Scientist: The target is a DUF1772 domain-containing protein from Hyphomicrobiales.

Target sequence: MPPDLIRRLRLCAEISTARACGFSGLATLCLMVGLSSSVATTLKAGGYSALLVACVLLMMAQRARSRPFKRTEIWLMLDDSERPPEALAQQLLGEVRRATFLRFAAYHALAAAVMLASAFLATASRF

Starting binder: MSEKERLEEHQRKIAELEKMFIDILASQIGRKLRGDPEDDEEEREESIRKLLRALGRLADIFDAL

Structure prediction before any mutation:
């Protein structure tokens, strides 16, 4: 496959996934601001929210290969001249989407781990 | 519904969601900056409703991926 096609597919997947995750970040921020009664509570809210998003992304990654390629956002983002042959599209879009969802799930799992560990330390230090 | 029309509708939903979250944040920050009034149960309930609506739209965005 030409490198330009693979790179374009990855870019589209990253843009669409990052935008959706950005909105989940905004939702998390709204929750954290609304629950800002203590540092520990705020960090727990953020950490559990990030963990939920990570779990959602993992489930989406597990289903990425089986979702019909024409029903994906990446397919809609591609012009007719950019689209891979339909014979290959199901496999290519599924693999690119799966890799992207797994990568973003890892980002959120790391963020959750940091926030939850910080919440635990804040709770322990205050006793 | 054509593929182009689906894309345009999706972009419209994204713009609407962006506005919904900005409104929620502005409301929360404004309440924090005023700082003095007792909590208004009606205002808190409205904030929760706005957040739940925004979460529903967010779920649609994730489903479209």
């Amino acid at each position: 496959m030409p490198p330009d096609l693979i790179r374009r597919l990855r870019l589209c997947a990253e843009i669409s996934t990052a935008r959706a995750c950005g909105f989940s970040g905004l939702a998390t921020l709204c929750l954290m601001v609304g629950l800002s009664s203590s540092v520990a509570t705020t960090l727990k809210a953020g950490g559990y929210s990030a963990l939920l998003v990570a779990c959602v992304l993992l489930m989406m990654a597990q289903r990425a290969r089986s979702r019909p390629f024409k029903r994906t956002e990446i397919w809609l983002m591609l012009d007719d001249s950019e689209r891979p042959p339909e014979a290959l599209a199901q496999q290519l879009l599924g693999e690119v989407r799966r890799a992207t969802f797994l990568r973003f799930a890892a980002y959120h799992a790391l963020a959750a781990a940091v926030m939850l560990a910080s919440a635990f330390l804040a709770t322990a230090s205050r006793f | 519904m054509s593929e182009k029309e689906r894309l345009e509708e999706h972009q419209r939903k994204i713009a609407e969601l962006e506005k919904m979250f900005i409104d929620i944040l502005a409301s929360q920050i404004g309440r924090k900056l005023r700082g003095d009034p007792e909590d208004d149960e009606e205002e808190r309930e409205e904030s929760i409703r706005k957040l739940l609506r925004a979460l529903g739209r967010l779920a649609d965005i994730f489903d479209a991926l």

Colleague: All structures and binding effects here are computed rather than measured.

Scientist: In the binder, do glutamate in place of Gln28 and arginine in place of Leu65 improve or spoil binding?

Colleague: They are predicted to spoil it badly, leaving no reliable bound structure. Gln28 hydrogen-bonds to the backbone of target Cys30, while Leu65 nestles against target Ser16, Thr17, Met60 and Phe101. Charge may suit that partly greasy pocket poorly, but either mutation could be responsible.

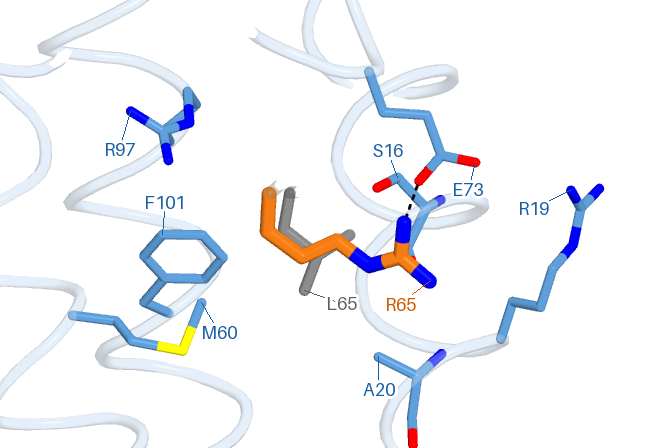
Arginine in place of Leu65 near target Ser16, Met60 and Phe101, with the old side chain gray, the new one orange and target residues blue. Each close-up shows one of several predicted models, with close polar atoms joined by dashes; the discussion ignores those that don't recur across predictions.

Scientist: Do aspartate in place of Glu3 and proline in place of Gln28 strengthen the hold?

Colleague: No, predicted binding stays roughly level. Asp3 keeps the salt bridge to target Arg83 but loses the hydrogen bond to Trp75. Pro28 lets go of target Cys30, while binder Ile29 and Leu33 gain contacts, perhaps compensating.

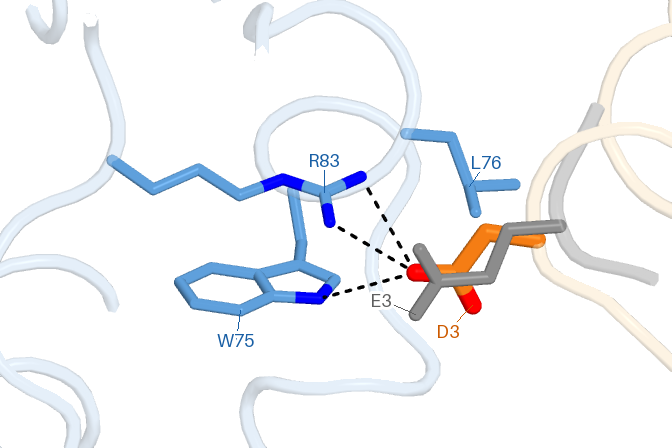
Aspartate in place of Glu3, beside target Trp75, Leu76 and Arg83.

Scientist: Is glutamine in place of Leu17, with asparagine in place of Asp63, worth pursuing?

Colleague: No, it is expected to bind worse. Residue 17 still touches target Phe23, and residue 63 keeps its backbone hydrogen bond to target Arg67. A polar amide may suit the aromatic ring less well, or the negative charge near Arg67 may be missed.

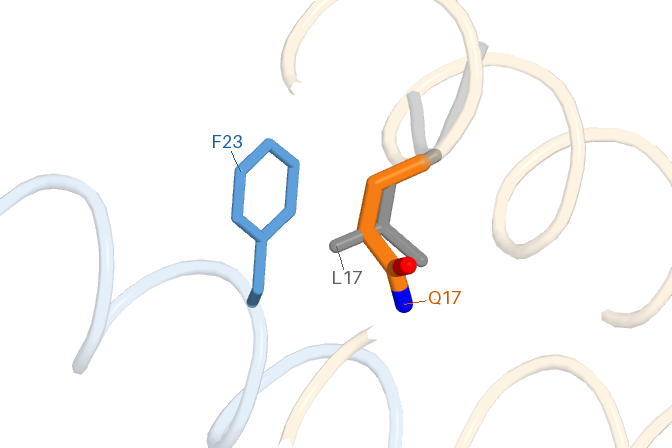
Glutamine in place of Leu17, beside target Phe23.

Scientist: Do proline in place of Gln28 and isoleucine in place of Leu65 help or hurt?

Colleague: Neither, by the predictions. Pro28 again loses target Cys30. Ile65, at the binder's tip, trades target Thr17 for Glu73 but keeps Met60 and Phe101, suggesting that the pocket accepts another aliphatic side chain.

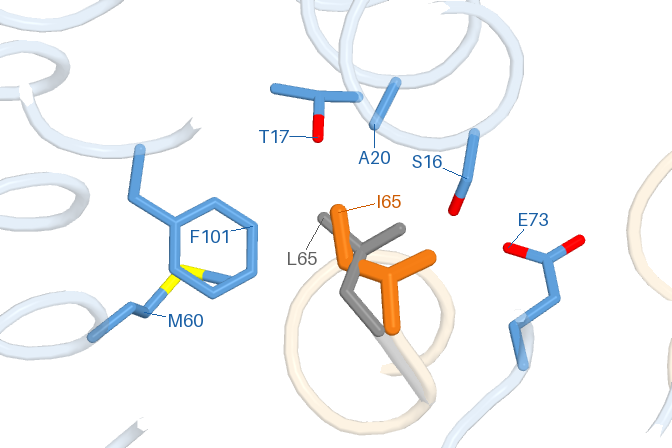
Isoleucine in place of Leu65, near target Ser16, Met60, Glu73 and Phe101.

Scientist: Do tyrosine in place of Leu7 and asparagine in place of Phe62 tighten binding?

Colleague: No, predicted binding is far weaker, with no dependable docking. Leu7 only grazes target Leu76, whereas Phe62, on the binder's second helix, rests against target Ala20, Cys21, Ser24 and Met60. Losing that nonpolar cover seems the likelier cause.

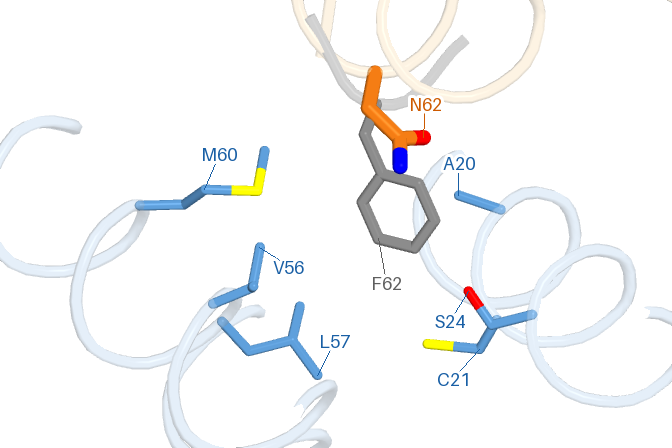
Asparagine in place of Phe62, near target Ala20, Cys21, Ser24 and Met60.

Scientist: Is tyrosine in place of Ile14, with isoleucine in place of Phe62, a promising variant?

Colleague: Not for binding, which is predicted to be about unchanged. Tyr14 keeps target Arg19 and Phe23. Ile62 retains only target Met60, so being hydrophobic may matter more here than being aromatic.

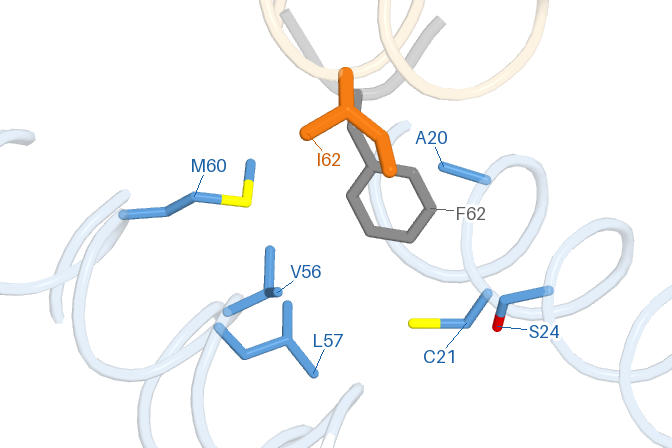
Isoleucine in place of Phe62, near target Ala20, Cys21, Ser24 and Met60.

Scientist: What do leucine in place of Phe21 and phenylalanine in place of Leu51 do to binding?

Colleague: They improve it in the predictions, and this becomes the current lead. Leu21 preserves the contacts with target Phe23, Leu26 and Ala27. Where Leu51 merely brushed target Cys30, Phe51 reaches Ala27 and Leu31. Binder Arg44, Ser47 and Leu55 also gain contacts. The pair probably lets the second helix cover more of this nonpolar face.

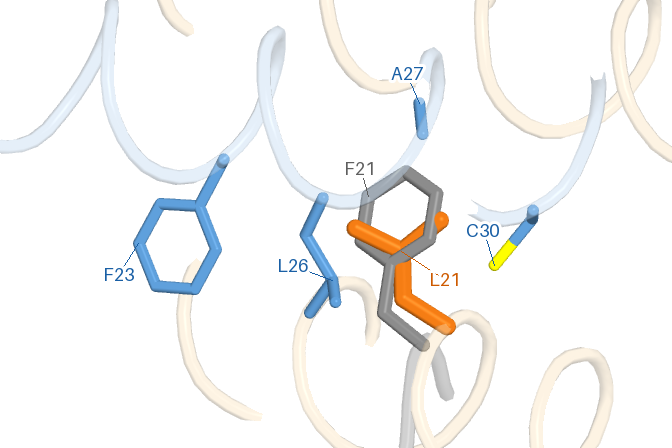
Leucine in place of Phe21, beside target Phe23, Leu26, Ala27 and Cys30.

Scientist: On that lead, do asparagine in place of Ser47 and glutamate in place of Asp63 strengthen the hold?

Colleague: No, computed binding stays about where it was. Asn47 loses Ser47's contact with target Gly34, and Glu63 makes the same backbone hydrogen bond to target Arg67. Neither mutation is kept.

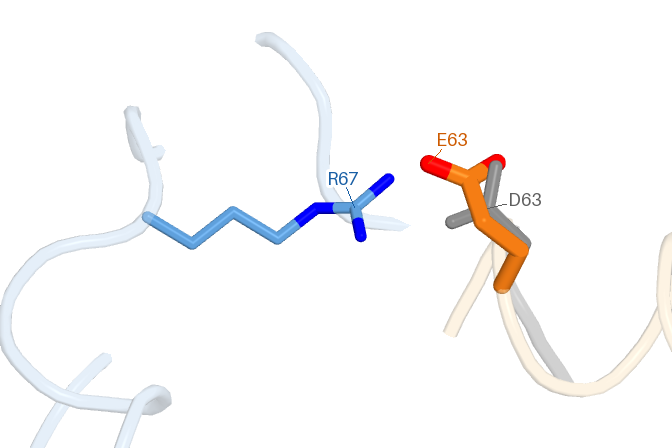
Glutamate in place of Asp63, beside target Arg67.

Scientist: Is leucine in place of Glu18, with arginine in place of Phe62, worth taking further?

Colleague: No, it is predicted to bind far worse, and its placement is uncertain. In the current lead, Glu18 leans on target Phe23, and Phe62 also reaches target Val53 and Leu57. Burying a charge in that greasy site is plausibly costly.

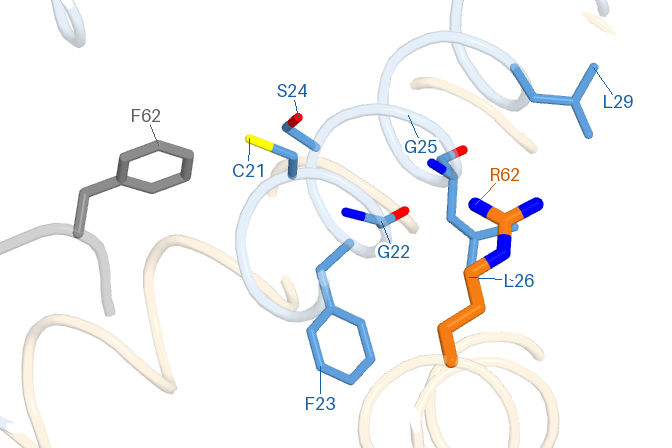
Arginine in place of Phe62, with the variant laid onto the earlier design's pose, near target Cys21, Phe23 and Ser24.

Scientist: Do valine in place of Leu55 and serine in place of Phe62 improve or spoil binding?

Colleague: The modelled binding suffers greatly. Val55 no longer reaches target Leu52, and Ser62 touches only target Met60. Ile62 had that same lone contact without penalty, so serine's small size and polarity, or the shortening at 55, may explain the difference.

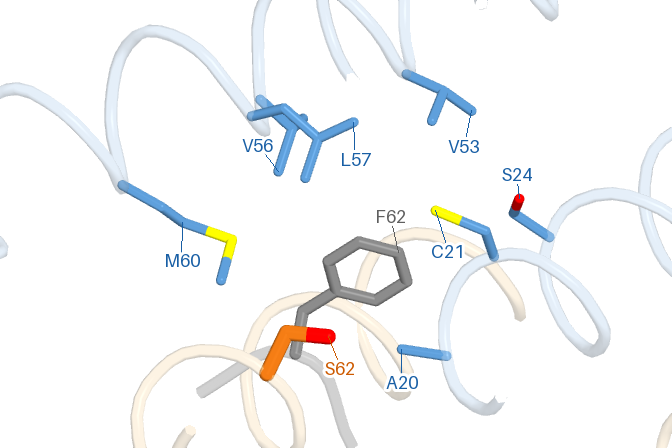
Serine in place of Phe62, near target Ala20, Cys21, Leu57 and Met60.

Scientist: Do histidine in place of Gln28 and proline in place of Asp63 firm up the grip?

Colleague: No, binding is expected to be much weaker, and no trustworthy complex emerges. The original residues hydrogen-bond to target Cys30 and Arg67, respectively. Proline may distort the end of the binder's second helix, though histidine could also contribute.

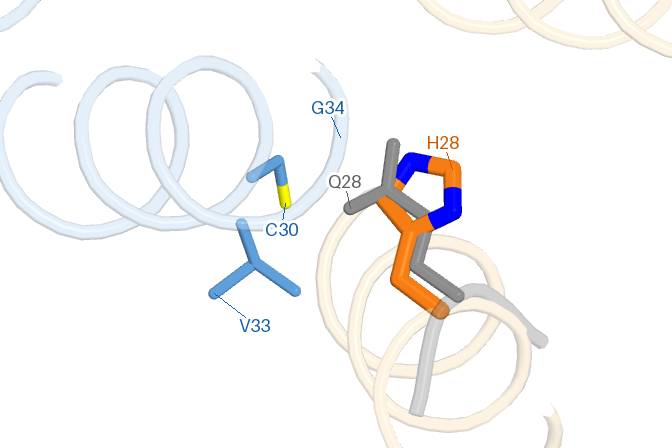
Histidine in place of Gln28, near target Cys30, Val33 and Gly34.

Scientist: Is asparagine in place of Gln28, with valine in place of Ala64, worth pursuing?

Colleague: Yes, it is predicted to bind better, and both join the current lead. Asn28 keeps the hydrogen bond to target Cys30's backbone and now lies against Val33 and Gly34. Val64 keeps the backbone hydrogen bond with target Glu73. The shorter amide may fit more snugly, but this step cannot separate the two.

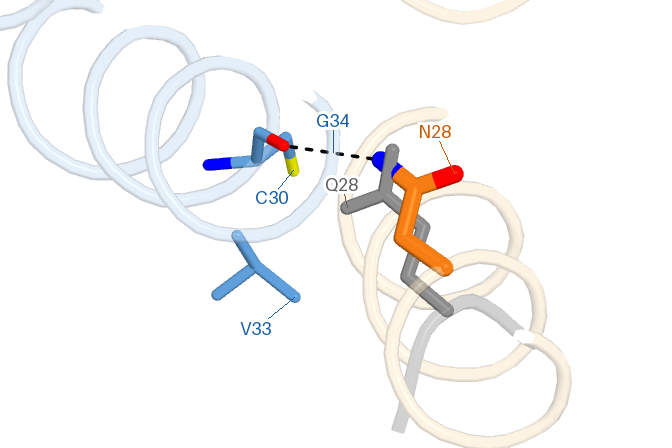
Asparagine in place of Gln28, beside target Cys30, Val33 and Gly34.

Scientist: Do phenylalanine in place of Leu17 and aspartate in place of Phe62 help or hurt?

Colleague: They hurt predicted binding severely. Phe17 still meets target Phe23. Asp62 abandons the nonpolar site for a salt bridge with target Arg97, and binder Leu65 loses target Ser16 and Phe101. The new ion pair apparently cannot make up for the lost packing.

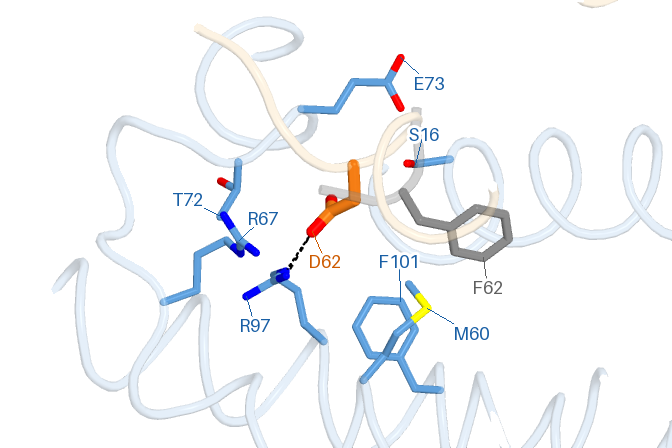
Aspartate in place of Phe62, with the old binder laid onto the new pose, near target Met60, Arg97 and Phe101.

Scientist: Do threonine in place of Phe51 and asparagine in place of Leu65 strengthen binding?

Colleague: No, it is computed to be far weaker. Thr51 loses target Ala27 and Leu31, and binder Arg44 and Ser47 lose their contacts too. Asn65 hydrogen-bonds to target Ser16, but sets a polar group against Met60 and Phe101. Both mutations remove hydrophobic surface, so either could be costly.

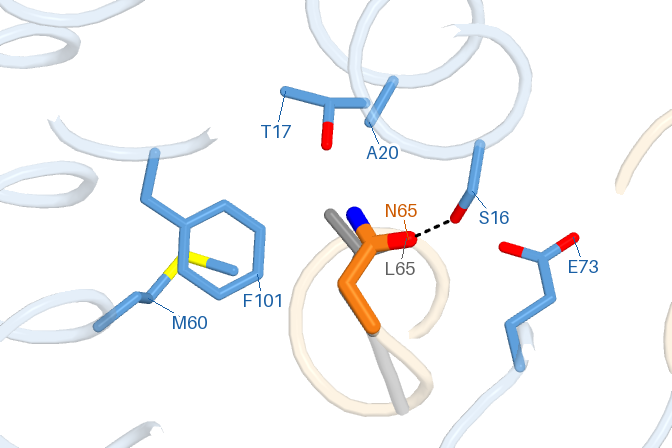
Asparagine in place of Leu65, near target Ser16, Met60 and Phe101.

Scientist: Is glutamate in place of Asp63, with valine in place of Leu65, a useful variant?

Colleague: Yes, predicted binding is better, making it the current lead. Glu63 adds a salt bridge to its backbone hydrogen bond with target Arg67. Val65 gives up target Ser16 and Ala20 but keeps Met60, Phe101 and the backbone hydrogen bond to Arg97. Glu63 formed no such bridge when paired with Asn47, so any benefit may depend on its neighbors.

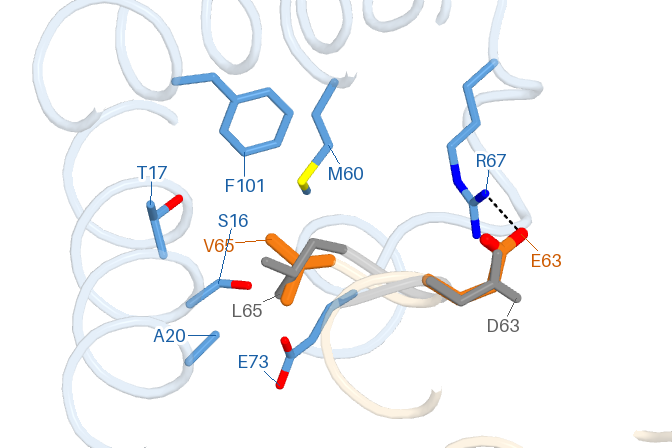
Valine in place of Leu65 and glutamate in place of Asp63, near target Met60, Arg67 and Phe101.

Scientist: Do phenylalanine in place of Leu17 and isoleucine in place of Leu25 improve or spoil binding?

Colleague: They are predicted to spoil it badly, with no convincing bound arrangement. Leu17 touches target Phe23, and Leu25 touches target Leu29 and Cys30. Extra bulk at 17 or branching near the backbone at 25 might disturb the first helix's fit, but the contacts don't settle it.

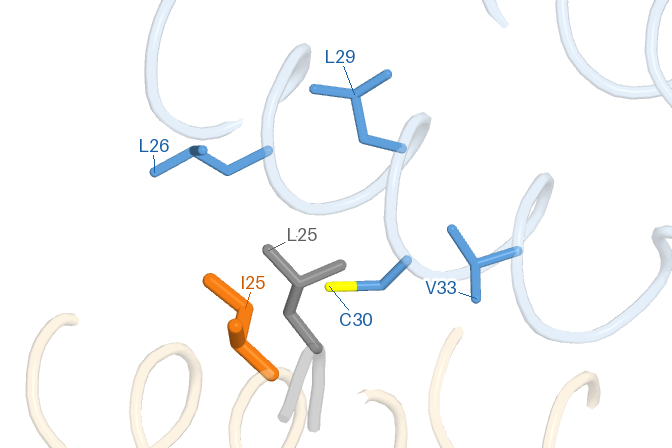
Isoleucine in place of Leu25, near target Leu26, Leu29, Cys30 and Val33.

Scientist: Which design comes out best overall?

Colleague: The one carrying Leu21, Asn28, Phe51, Glu63, Val64 and Val65. It is predicted to bind far better than the start, with a confidently modelled interface.

Its sequence is: MSEKERLEEHQRKIAELEKMLIDILASNIGRKLRGDPEDDEEEREESIRKFLRALGRLADIFEVV

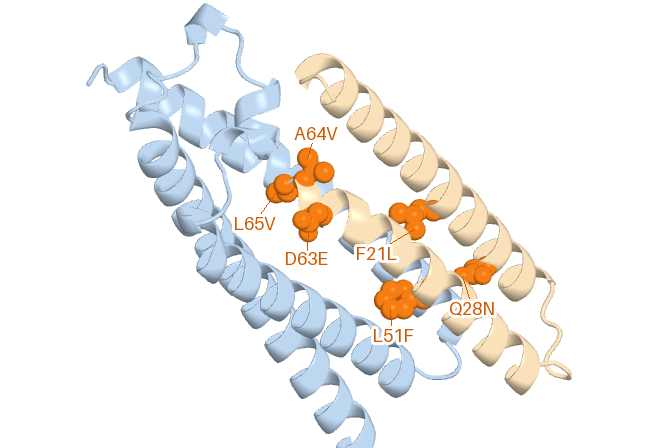
The whole final complex, with the target pale blue, the binder pale orange and side chains that differ from the start as orange spheres.

Scientist: What does this target want from a binder?

Colleague: The predictions favor hydrophobic cover of the target helix from Ala20 to Leu31, here by binder Ile14, Leu17, Leu21, Ile24, Leu25, Phe51, Leu58 and Phe62. Position 62 does best with phenylalanine or isoleucine, and 65 with an aliphatic side chain against target Met60 and Phe101.

Polar contacts frame that core: binder Glu3 with target Arg83, binder His10 with target Glu73, binder Asn28 with target Cys30's backbone, and binder Glu63 with target Arg67.

The predictions argue against polar or charged residues at 62 and 65 and, more tentatively, against replacing Leu17, threonine at 51 or proline at 63. Because the mutations come in pairs, each single-position preference remains an inference.